Student: The target is shikimate kinase from Roseburia intestinalis: MNKKIILATSCCGKSTAVKNCKLNCVDFDSTPYRTKDAGWKNQYVSELIKKIEEYDVVFASYYDEVAAKLSQLINEKDWELYIVIPKDDPLVEQMLIGRMTLRDTGNRYNRWVHRQIRQFSSLSDVERIKSFAPNAIIYQIDYDHPYIMSLPLYESLALQEDDVKDSVQQ

The starting binder is a nanobody: EVQLVESGGGLVQTGGSLRLSCTASGSNVNFIGMGWYRQVPGTQYELVAGIYVGGATEYEDSVKGRFTISRDNAKNTLYLQMNSLKPEDTGMYYCAGVLRSTLRLSWGQGTQVTVSS

Modelled complex:
Amino acid sequence: MNKKIILATSCCGKSTAVKNCKLNCVDFDSTPYRTKDAGWKNQYVSELIKKIEEYDVVFASYYDEVAAKLSQLINEKDWELYIVIPKDDPLVEQMLIGRMTLRDTGNRYNRWVHRQIRQFSSLSDVERIKSFAPNAIIYQIDYDHPYIMSLPLYESLALQEDDVKDSVQQ
Amino acid sequence: EVQLVESGGGLVQTGGSLRLSCTASGSNVNFIGMGWYRQVPGTQYELVAGIYVGGATEYEDSVKGRFTISRDNAKNTLYLQMNSLKPEDTGMYYCAGVLRSTLRLSWGQGTQVTVSS
């Protein structure tokens, strides 16, 4: 079974997805690394690669640089790279801003919320991401699929007895 | 300018049910997310349940399967159906909504829920 890496943007439900995952899954958060020098993303990628070898599925933070590096590497590995981003839709943006704001108890000038607003069009631009991560499979959060657990890719991560039986028999 | 008024709190026995309501009034009432918070004395507020534009919901782990958040857009009313209540659910419950215009929470005044043994 190929190793699976899922890079997800903020507030897409990574923690809940890991909690409900039936495989050997980990949530590898970038927060401990972000206080370092300009090269911190290289260190984050290096540690992420170790986690990929240790686990069946690794959920990690989305960054352009991380996605680009992993996309290059998966050509030489039995790895599958997935990227979860929002759909470029004002209503989806509102959904995510609402989610972030409720979780942060309404801090209007929360830097995280303001950064998300500034970056939304870039983070939701599939063609831009494909230009540097062409080997990734991209899924988008929308109203029908509001969290990672709602996406079709998650069905293979939450092993159900029927799903496993069908796969093995075929 | 926007006002949120909660109702439906009260005293209930363990295992009982309550339905909280929160009615919004004012001009240009357009929430991109709404939620119920609770505060146990001496603690910070915690988000018990949220509902977002598009209908997506989320719940605190301790209330999943027992509480249901819902919204009636025609009545500008947010609901929290609370079933199988436990003493640890006791607290002040607040309605809040994220206004599209300001990206800030507007808070209600709260309604007390007390669950007795």

How does it sit on the target?

Tutor: The structures and binding effects here are all computed predictions, not measurements. Numbering runs sequentially along each chain, with no antibody scheme.

The nanobody lies against a helical stretch of the target. Its Tyr37, Leu47, Tyr52 and Val98 gather around target Leu102, with Tyr37 also hydrogen-bonding to that residue's backbone. Ile32 in CDR1, with Tyr52 and Val53 in CDR2, covers the target helix from Gln94 to Arg99. Binder Glu58 and Asp61 form salt bridges with target Arg103 and Lys19, respectively. This design is our baseline.

Student: Would you expect Ile32Leu with Leu105Asp to loosen the binder's hold?

Tutor: Yes, the predicted hold loosens greatly. Ile32 rests on target Gln94, Ile97 and Gly98, and Leu105 in CDR3 on target Thr105 and Gly106. The variant has no reliable pose. Shifting a branch at one contact or placing a charge at the other could each spoil the packing. Mutations carry forward only when a step improves on the baseline, so these are dropped.

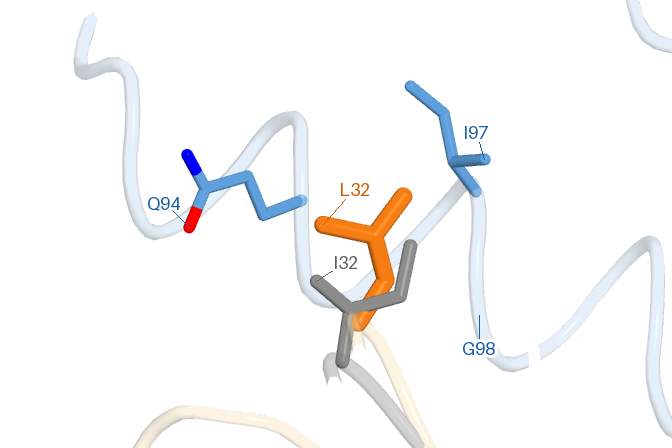
Ile32Leu beside target Gln94, Ile97 and Gly98, with the old side chain gray, the new one orange and target residues blue. Here and below, any dashes link polar atoms that lie close in one sampled model; some don't hold up in repeat predictions, and the text doesn't count them.

Student: Does Gly33Ala with Arg100Ala weaken binding?

Tutor: No, predicted binding looks unaffected, so the baseline stays. Gly33 in CDR1 only grazes target Leu102, whereas alanine's methyl packs against it and Gly98. In CDR3, Ala100 gives up arginine's contact with target Gln94. The effects may cancel, or both may be small.

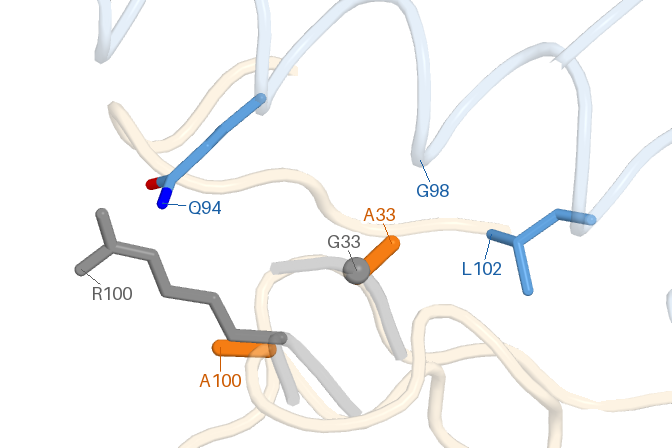
Gly33Ala and Arg100Ala with target Gln94, Gly98 and Leu102.

Student: Assume Gly35Glu and Leu103Arg are introduced. Is binding predicted to drop?

Tutor: Yes, it's predicted to drop sharply. Gly35 in CDR1 just reaches target Leu102, and binder Leu103 in CDR3 brushes target Ile97, Thr101 and Ile117. The variant cannot be placed confidently. Both mutations bring charge toward hydrophobic side chains, which probably offer little compensation for the water it must shed.

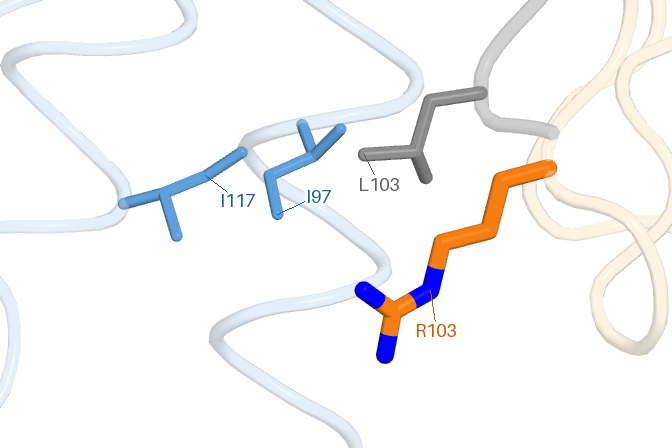
Leu103Arg, laid onto the baseline pose, beside target Ile97 and Ile117.

Student: How does Ile32Phe with Glu58His stack up against the baseline?

Tutor: Behind it in predicted binding. Phe32 keeps target Gln94 and Ile97 but loses Gly98. In CDR2, His58 forfeits the salt bridge to target Arg103 and the hydrogen bond to Tyr147, which it now only skims. New packing between binder Leu103 and target His114 apparently cannot compensate.

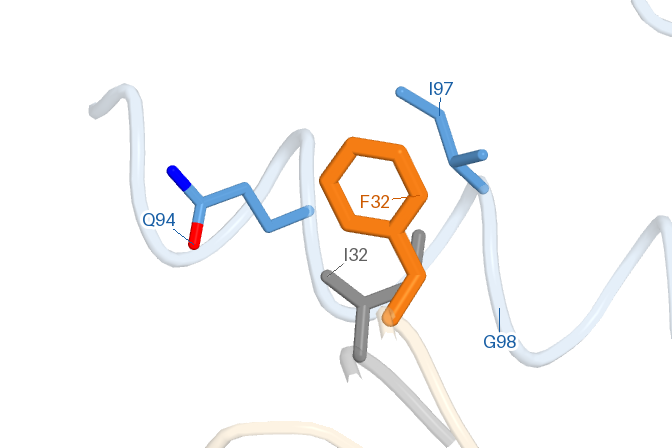
Ile32Phe with target Gln94, Ile97 and Gly98.

Student: Would Ile32His with Ala56Asp be expected to raise or lower binding?

Tutor: Lower it, most likely by a lot. No dependable pose emerges. Histidine puts a polar ring where isoleucine meets target Ile97, and aspartate puts a charge where Ala56 in CDR2 meets target Pro146. Either could upset a nonpolar contact.

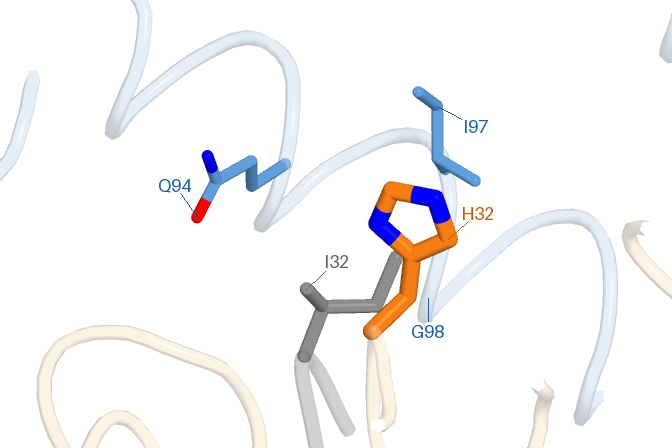
Ile32His with target Gln94, Ile97 and Gly98.

Student: Would you expect Arg100Ser with Arg104Gln to loosen the hold?

Tutor: No, the modelled hold is about unchanged, and neither mutation is kept. Ser100 lets go of target Gln94. Also in CDR3, Gln104 removes a positive charge near target Arg108 and lightly touches Asn110. Relieving that repulsion sounds useful, but this step shows no net benefit.

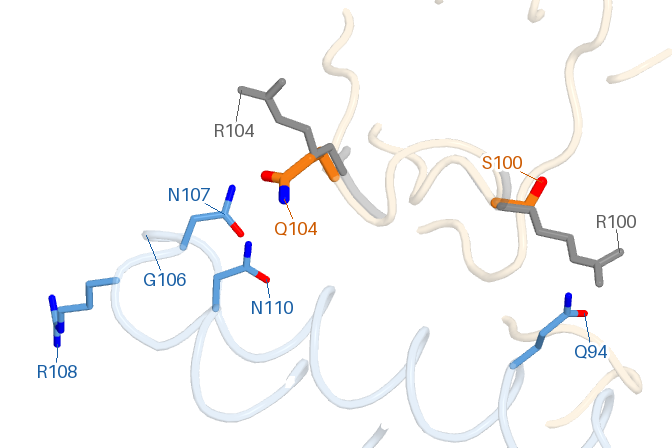
Arg100Ser and Arg104Gln with target Gln94, Arg108 and Asn110.

Student: Does Gly33Tyr with Val98Phe weaken binding?

Tutor: Yes, severely, in the prediction. Val98 in CDR3 sits against target Thr101 and Leu102, and binder Gly33 borders the same leucine. The variant has no trustworthy pose, plausibly because there is too little room for two added rings.

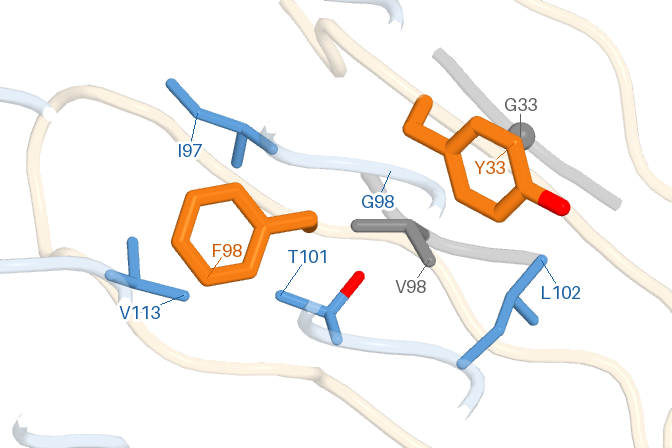
Gly33Tyr and Val98Phe with target Gly98, Thr101 and Leu102.

Student: Assume Met34Trp and Val53Leu are introduced. Is binding predicted to drop?

Tutor: No, it's predicted to stay level, so the baseline stands. Position 34 in CDR1 hardly touches target Leu102 either way. Leu53 keeps target Gln94 and Met95 and adds Tyr143. Elsewhere, binder Ala56 shifts from target Pro146 to Tyr147, binder Arg100 hydrogen-bonds to target Gln94, and binder Leu103 settles on target Ile97. Extra contacts need not mean a better design.

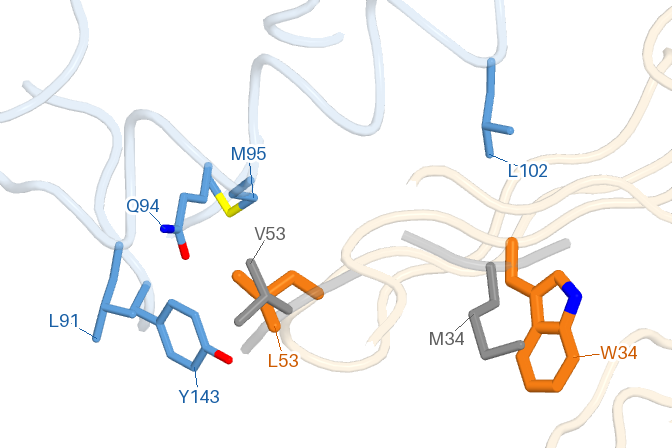
Met34Trp and Val53Leu with target Gln94, Met95, Leu102 and Tyr143.

Student: How does Ile32Trp with Tyr52Ala stack up against the baseline?

Tutor: Far behind it in computed binding. Tyr52 spans target Met95, Gly98, Arg99 and Leu102. Alanine removes that broad ring, while tryptophan may crowd the helix near target Ile97. With the variant's placement uncertain, both explanations are tentative.

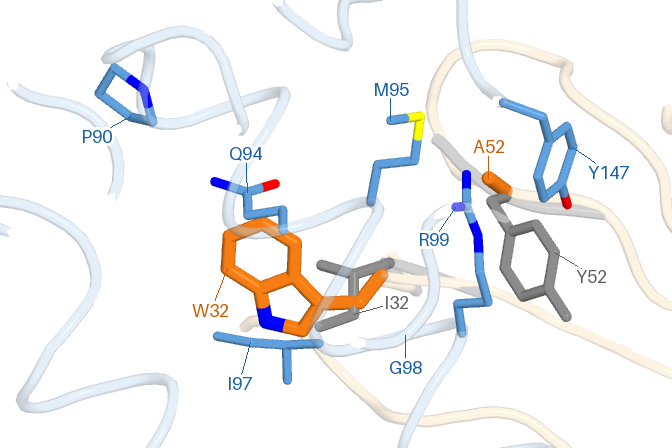
Ile32Trp and Tyr52Ala, laid onto the baseline pose, with target Met95, Ile97, Gly98 and Arg99.

Student: Would Ile32Thr with Tyr52Glu be expected to raise or lower binding?

Tutor: Lower it steeply, most likely. No convincing pose is found. Threonine branches like isoleucine but is smaller and polar, and glutamate replaces an aromatic face with a charge. Together they probably strip away much of the nonpolar cover around target Gly98.

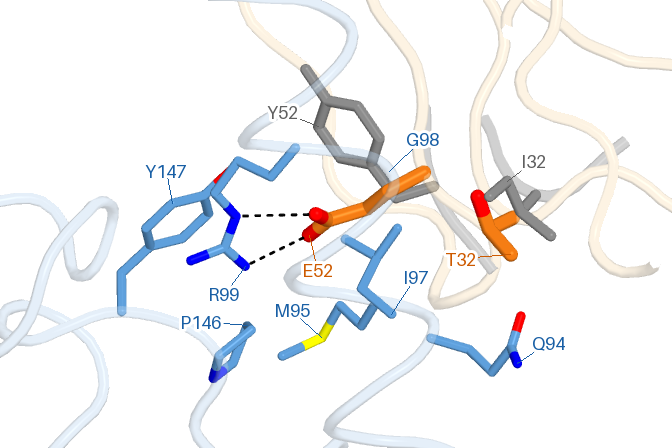
Ile32Thr and Tyr52Glu with target Met95, Ile97, Gly98 and Arg99.

Student: Would you expect Gly33Pro with Gly54Thr to loosen the hold?

Tutor: Yes, the predicted hold is much looser. Gly33 has only glancing contact with target Leu102, as does Gly54 in CDR2 with target Tyr143, and the variant's pose is unresolved. Such light contacts explain little. The loops may need backbone shapes that glycine allows and these replacements resist.

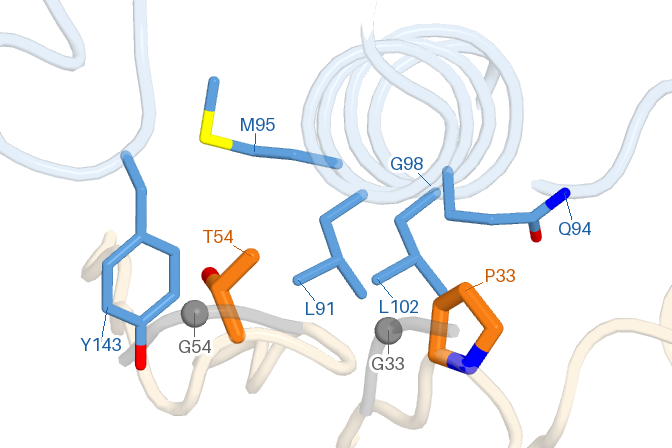
Gly33Pro and Gly54Thr with target Gly98, Leu102 and Tyr143.

Student: Does Ile32Pro with Gly35Asp weaken binding?

Tutor: Yes, modelled binding falls a long way, with no reliable pose. Proline may distort CDR1 where isoleucine meets target Gln94, Ile97 and Gly98. Aspartate, like glutamate earlier, would bring a negative charge near target Leu102.

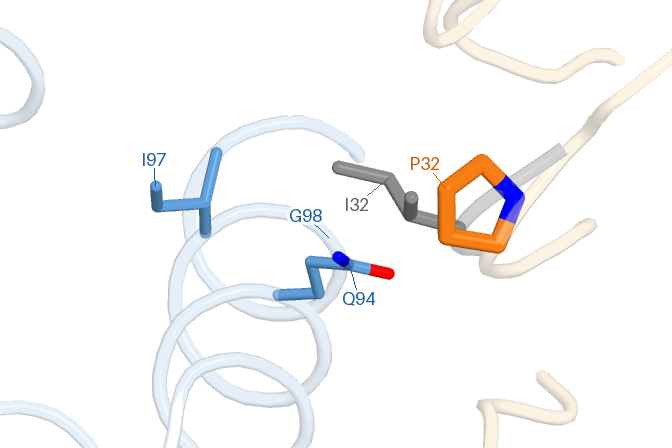
Ile32Pro, laid onto the baseline pose, with target Gln94, Ile97 and Gly98.

Student: Assume Gly50Glu and Val53Asn are introduced. Is binding predicted to drop?

Tutor: Yes, it's predicted to drop. Gly50 in CDR2 is another faint neighbour of target Leu102, while Val53 lies on target Gln94 and Met95. The new contacts are uncertain, but glutamate may crowd the leucine, and polar asparagine may suit the methionine less well.

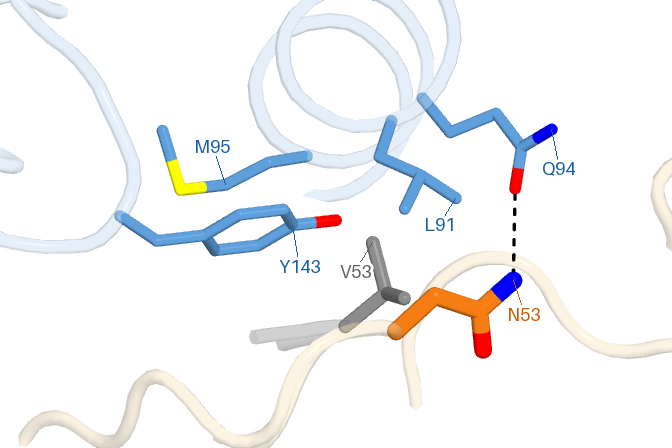
Val53Asn with target Leu91, Gln94, Met95 and Tyr143.

Student: How does Tyr52Trp with Arg100Leu stack up against the baseline?

Tutor: Far behind it in predicted binding. Tyr52 fits along the target helix between Met95 and Leu102, and binder Arg100 leans on target Gln94, but the variant cannot be positioned with confidence. Earlier steps replace Arg100 with alanine or serine at no evident net cost, so suspicion falls on tryptophan, whose double ring may be too large for tyrosine's place. A contribution from Leu100 cannot be excluded.

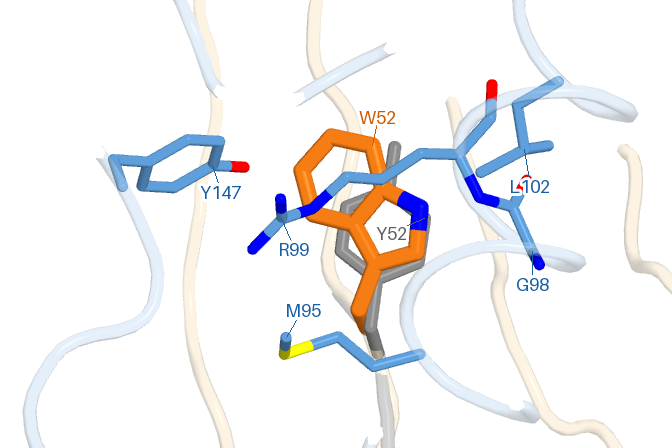
Tyr52Trp with target Met95, Gly98, Arg99, Leu102 and Tyr147.

Student: Would Glu58Asp with Leu103Tyr be expected to raise or lower binding?

Tutor: It is expected to raise it, and this variant becomes the baseline. Binder Tyr103 packs against target Ile97 and Ile117, which leucine only brushes. The shorter Asp58 keeps the hydrogen bond to target Tyr147 but loses the salt bridge to target Arg103, so that bridge appears dispensable here. The ring's reach onto the hydrophobic patch is a plausible cause of the gain, though this step cannot separate the mutations.

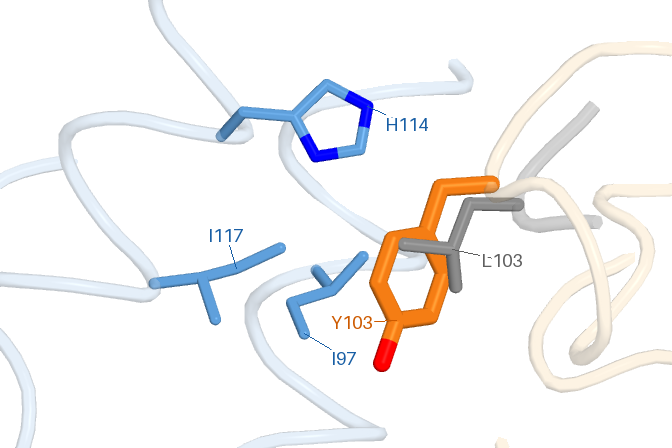
Leu103Tyr with target Ile97, His114 and Ile117.

Student: Would you expect Val98Phe with Arg104Ser to loosen the new baseline's hold?

Tutor: Yes, the modelled hold loosens drastically, and the variant's contacts are uncertain. Binder Arg104 has no consistent target contact in this baseline, while Val98 still nestles against target Thr101 and Leu102. Phenylalanine at 98 now features in large losses with two different partners, which suggests that this spot lacks room for a ring.

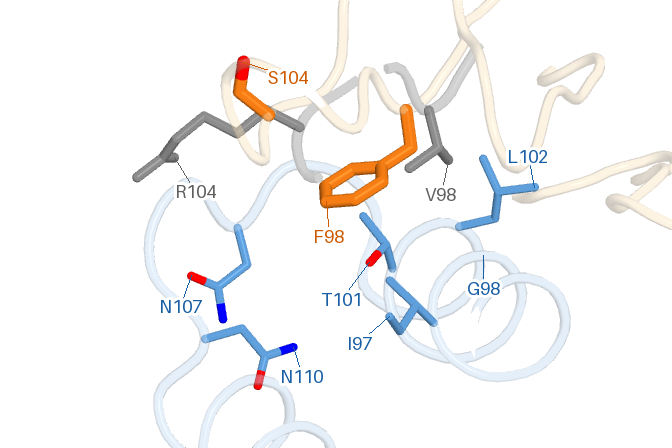
Val98Phe and Arg104Ser with target Thr101, Leu102, Asn107 and Asn110.

Student: Does Val53Ile with Ala56Ser weaken binding?

Tutor: No, it strengthens predicted binding, and both mutations join the baseline. Ile53 touches target Gln94 and Met95 just as valine does, and Ser56 stays on target Pro146. Elsewhere, binder Leu47 gains packing against target Arg103, and binder Arg100 against target Gln94. Isoleucine keeps valine's branching and adds a carbon, so it may fill the space more snugly. Still, the mutated residues' contacts don't explain the gain, and neither can take sole credit.

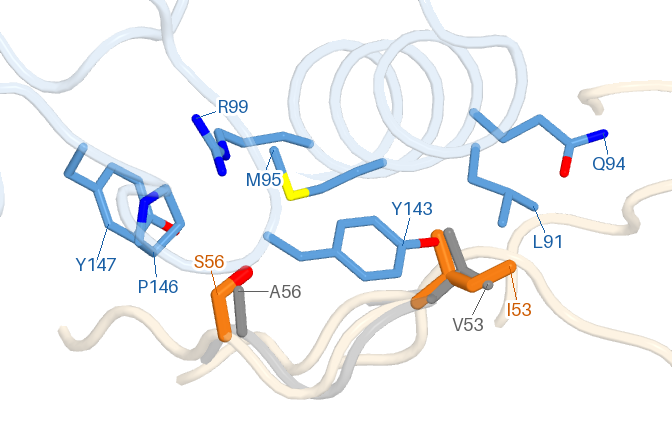
Val53Ile and Ala56Ser with target Gln94, Met95, Pro146 and Tyr147.

Student: Assume Ile32Ala and Tyr52Ala are introduced. Is binding predicted to drop?

Tutor: Yes, it's predicted to drop heavily, so the baseline stays. Ala32 loses target Ile97 and only grazes Gln94 and Gly98. Ala52 meets target Met95, but gives up tyrosine's packing against Gly98, Arg99 and Leu102. Binder Ser56 picks up a hydrogen bond to target Arg99 and contact with Tyr147, while binder Asp58 loses its hydrogen bond to that tyrosine. Those rearrangements seem unable to replace two substantial side chains lying on the helix.

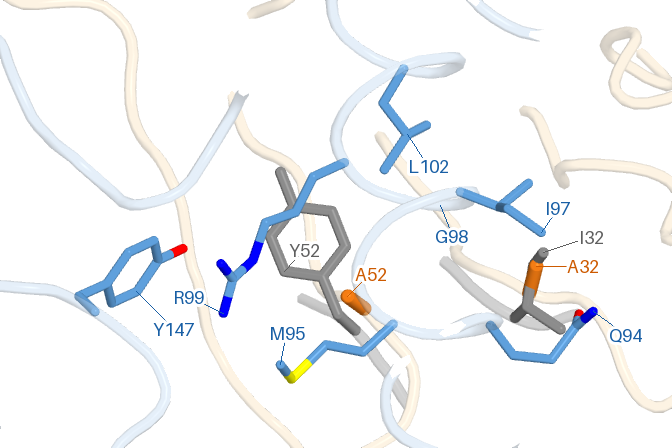
Ile32Ala and Tyr52Ala with target Gln94, Met95, Ile97, Gly98, Arg99 and Leu102.

Student: Which design is best overall?

Tutor: The one carrying Val53Ile, Ala56Ser, Glu58Asp and Leu103Tyr. Its predicted binding is far better than the starting design's, though confidence in its modelled interface is moderate. Its sequence is: EVQLVESGGGLVQTGGSLRLSCTASGSNVNFIGMGWYRQVPGTQYELVAGIYIGGSTDYEDSVKGRFTISRDNAKNTLYLQMNSLKPEDTGMYYCAGVLRSTYRLSWGQGTQVTVSS

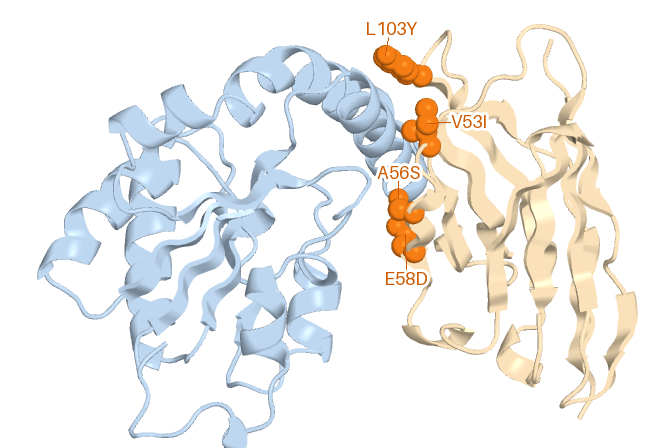
The whole final complex, with the target pale blue, the binder pale orange and side chains that differ from the start as orange spheres.

Student: So what does this target want from a binder?

Tutor: The predictions favor a close, largely nonpolar fit along the target helix from Gln94 to Leu102. Binder Tyr37, Leu47, Tyr52 and Val98 surround target Leu102, with Tyr37 also hydrogen-bonding to its backbone, while binder Ile32 covers target Gln94, Ile97 and Gly98. Every variant that replaces Ile32, Tyr52 or Val98 falls behind, so keeping them looks safest, although each replacement comes with a second mutation. Tyr37 and Leu47 are never varied.

Around that core, the favored design has a branched hydrophobic residue at binder position 53 for target Met95, a small one at 56 for target Pro146, and a tyrosine at 103 for target Ile97 and Ile117. Its acidic contacts have polar partners: binder Asp58 hydrogen-bonds to target Tyr147, and binder Asp61 pairs with target Lys19. Binder positions 100 and 104 look more forgiving.

The predictions argue against charges at binder positions 35 and 50 beside target Leu102, bulky rings at 33 and 98, and proline at 32 or 33. They favor leaving the core intact and adjusting the fit around its edges.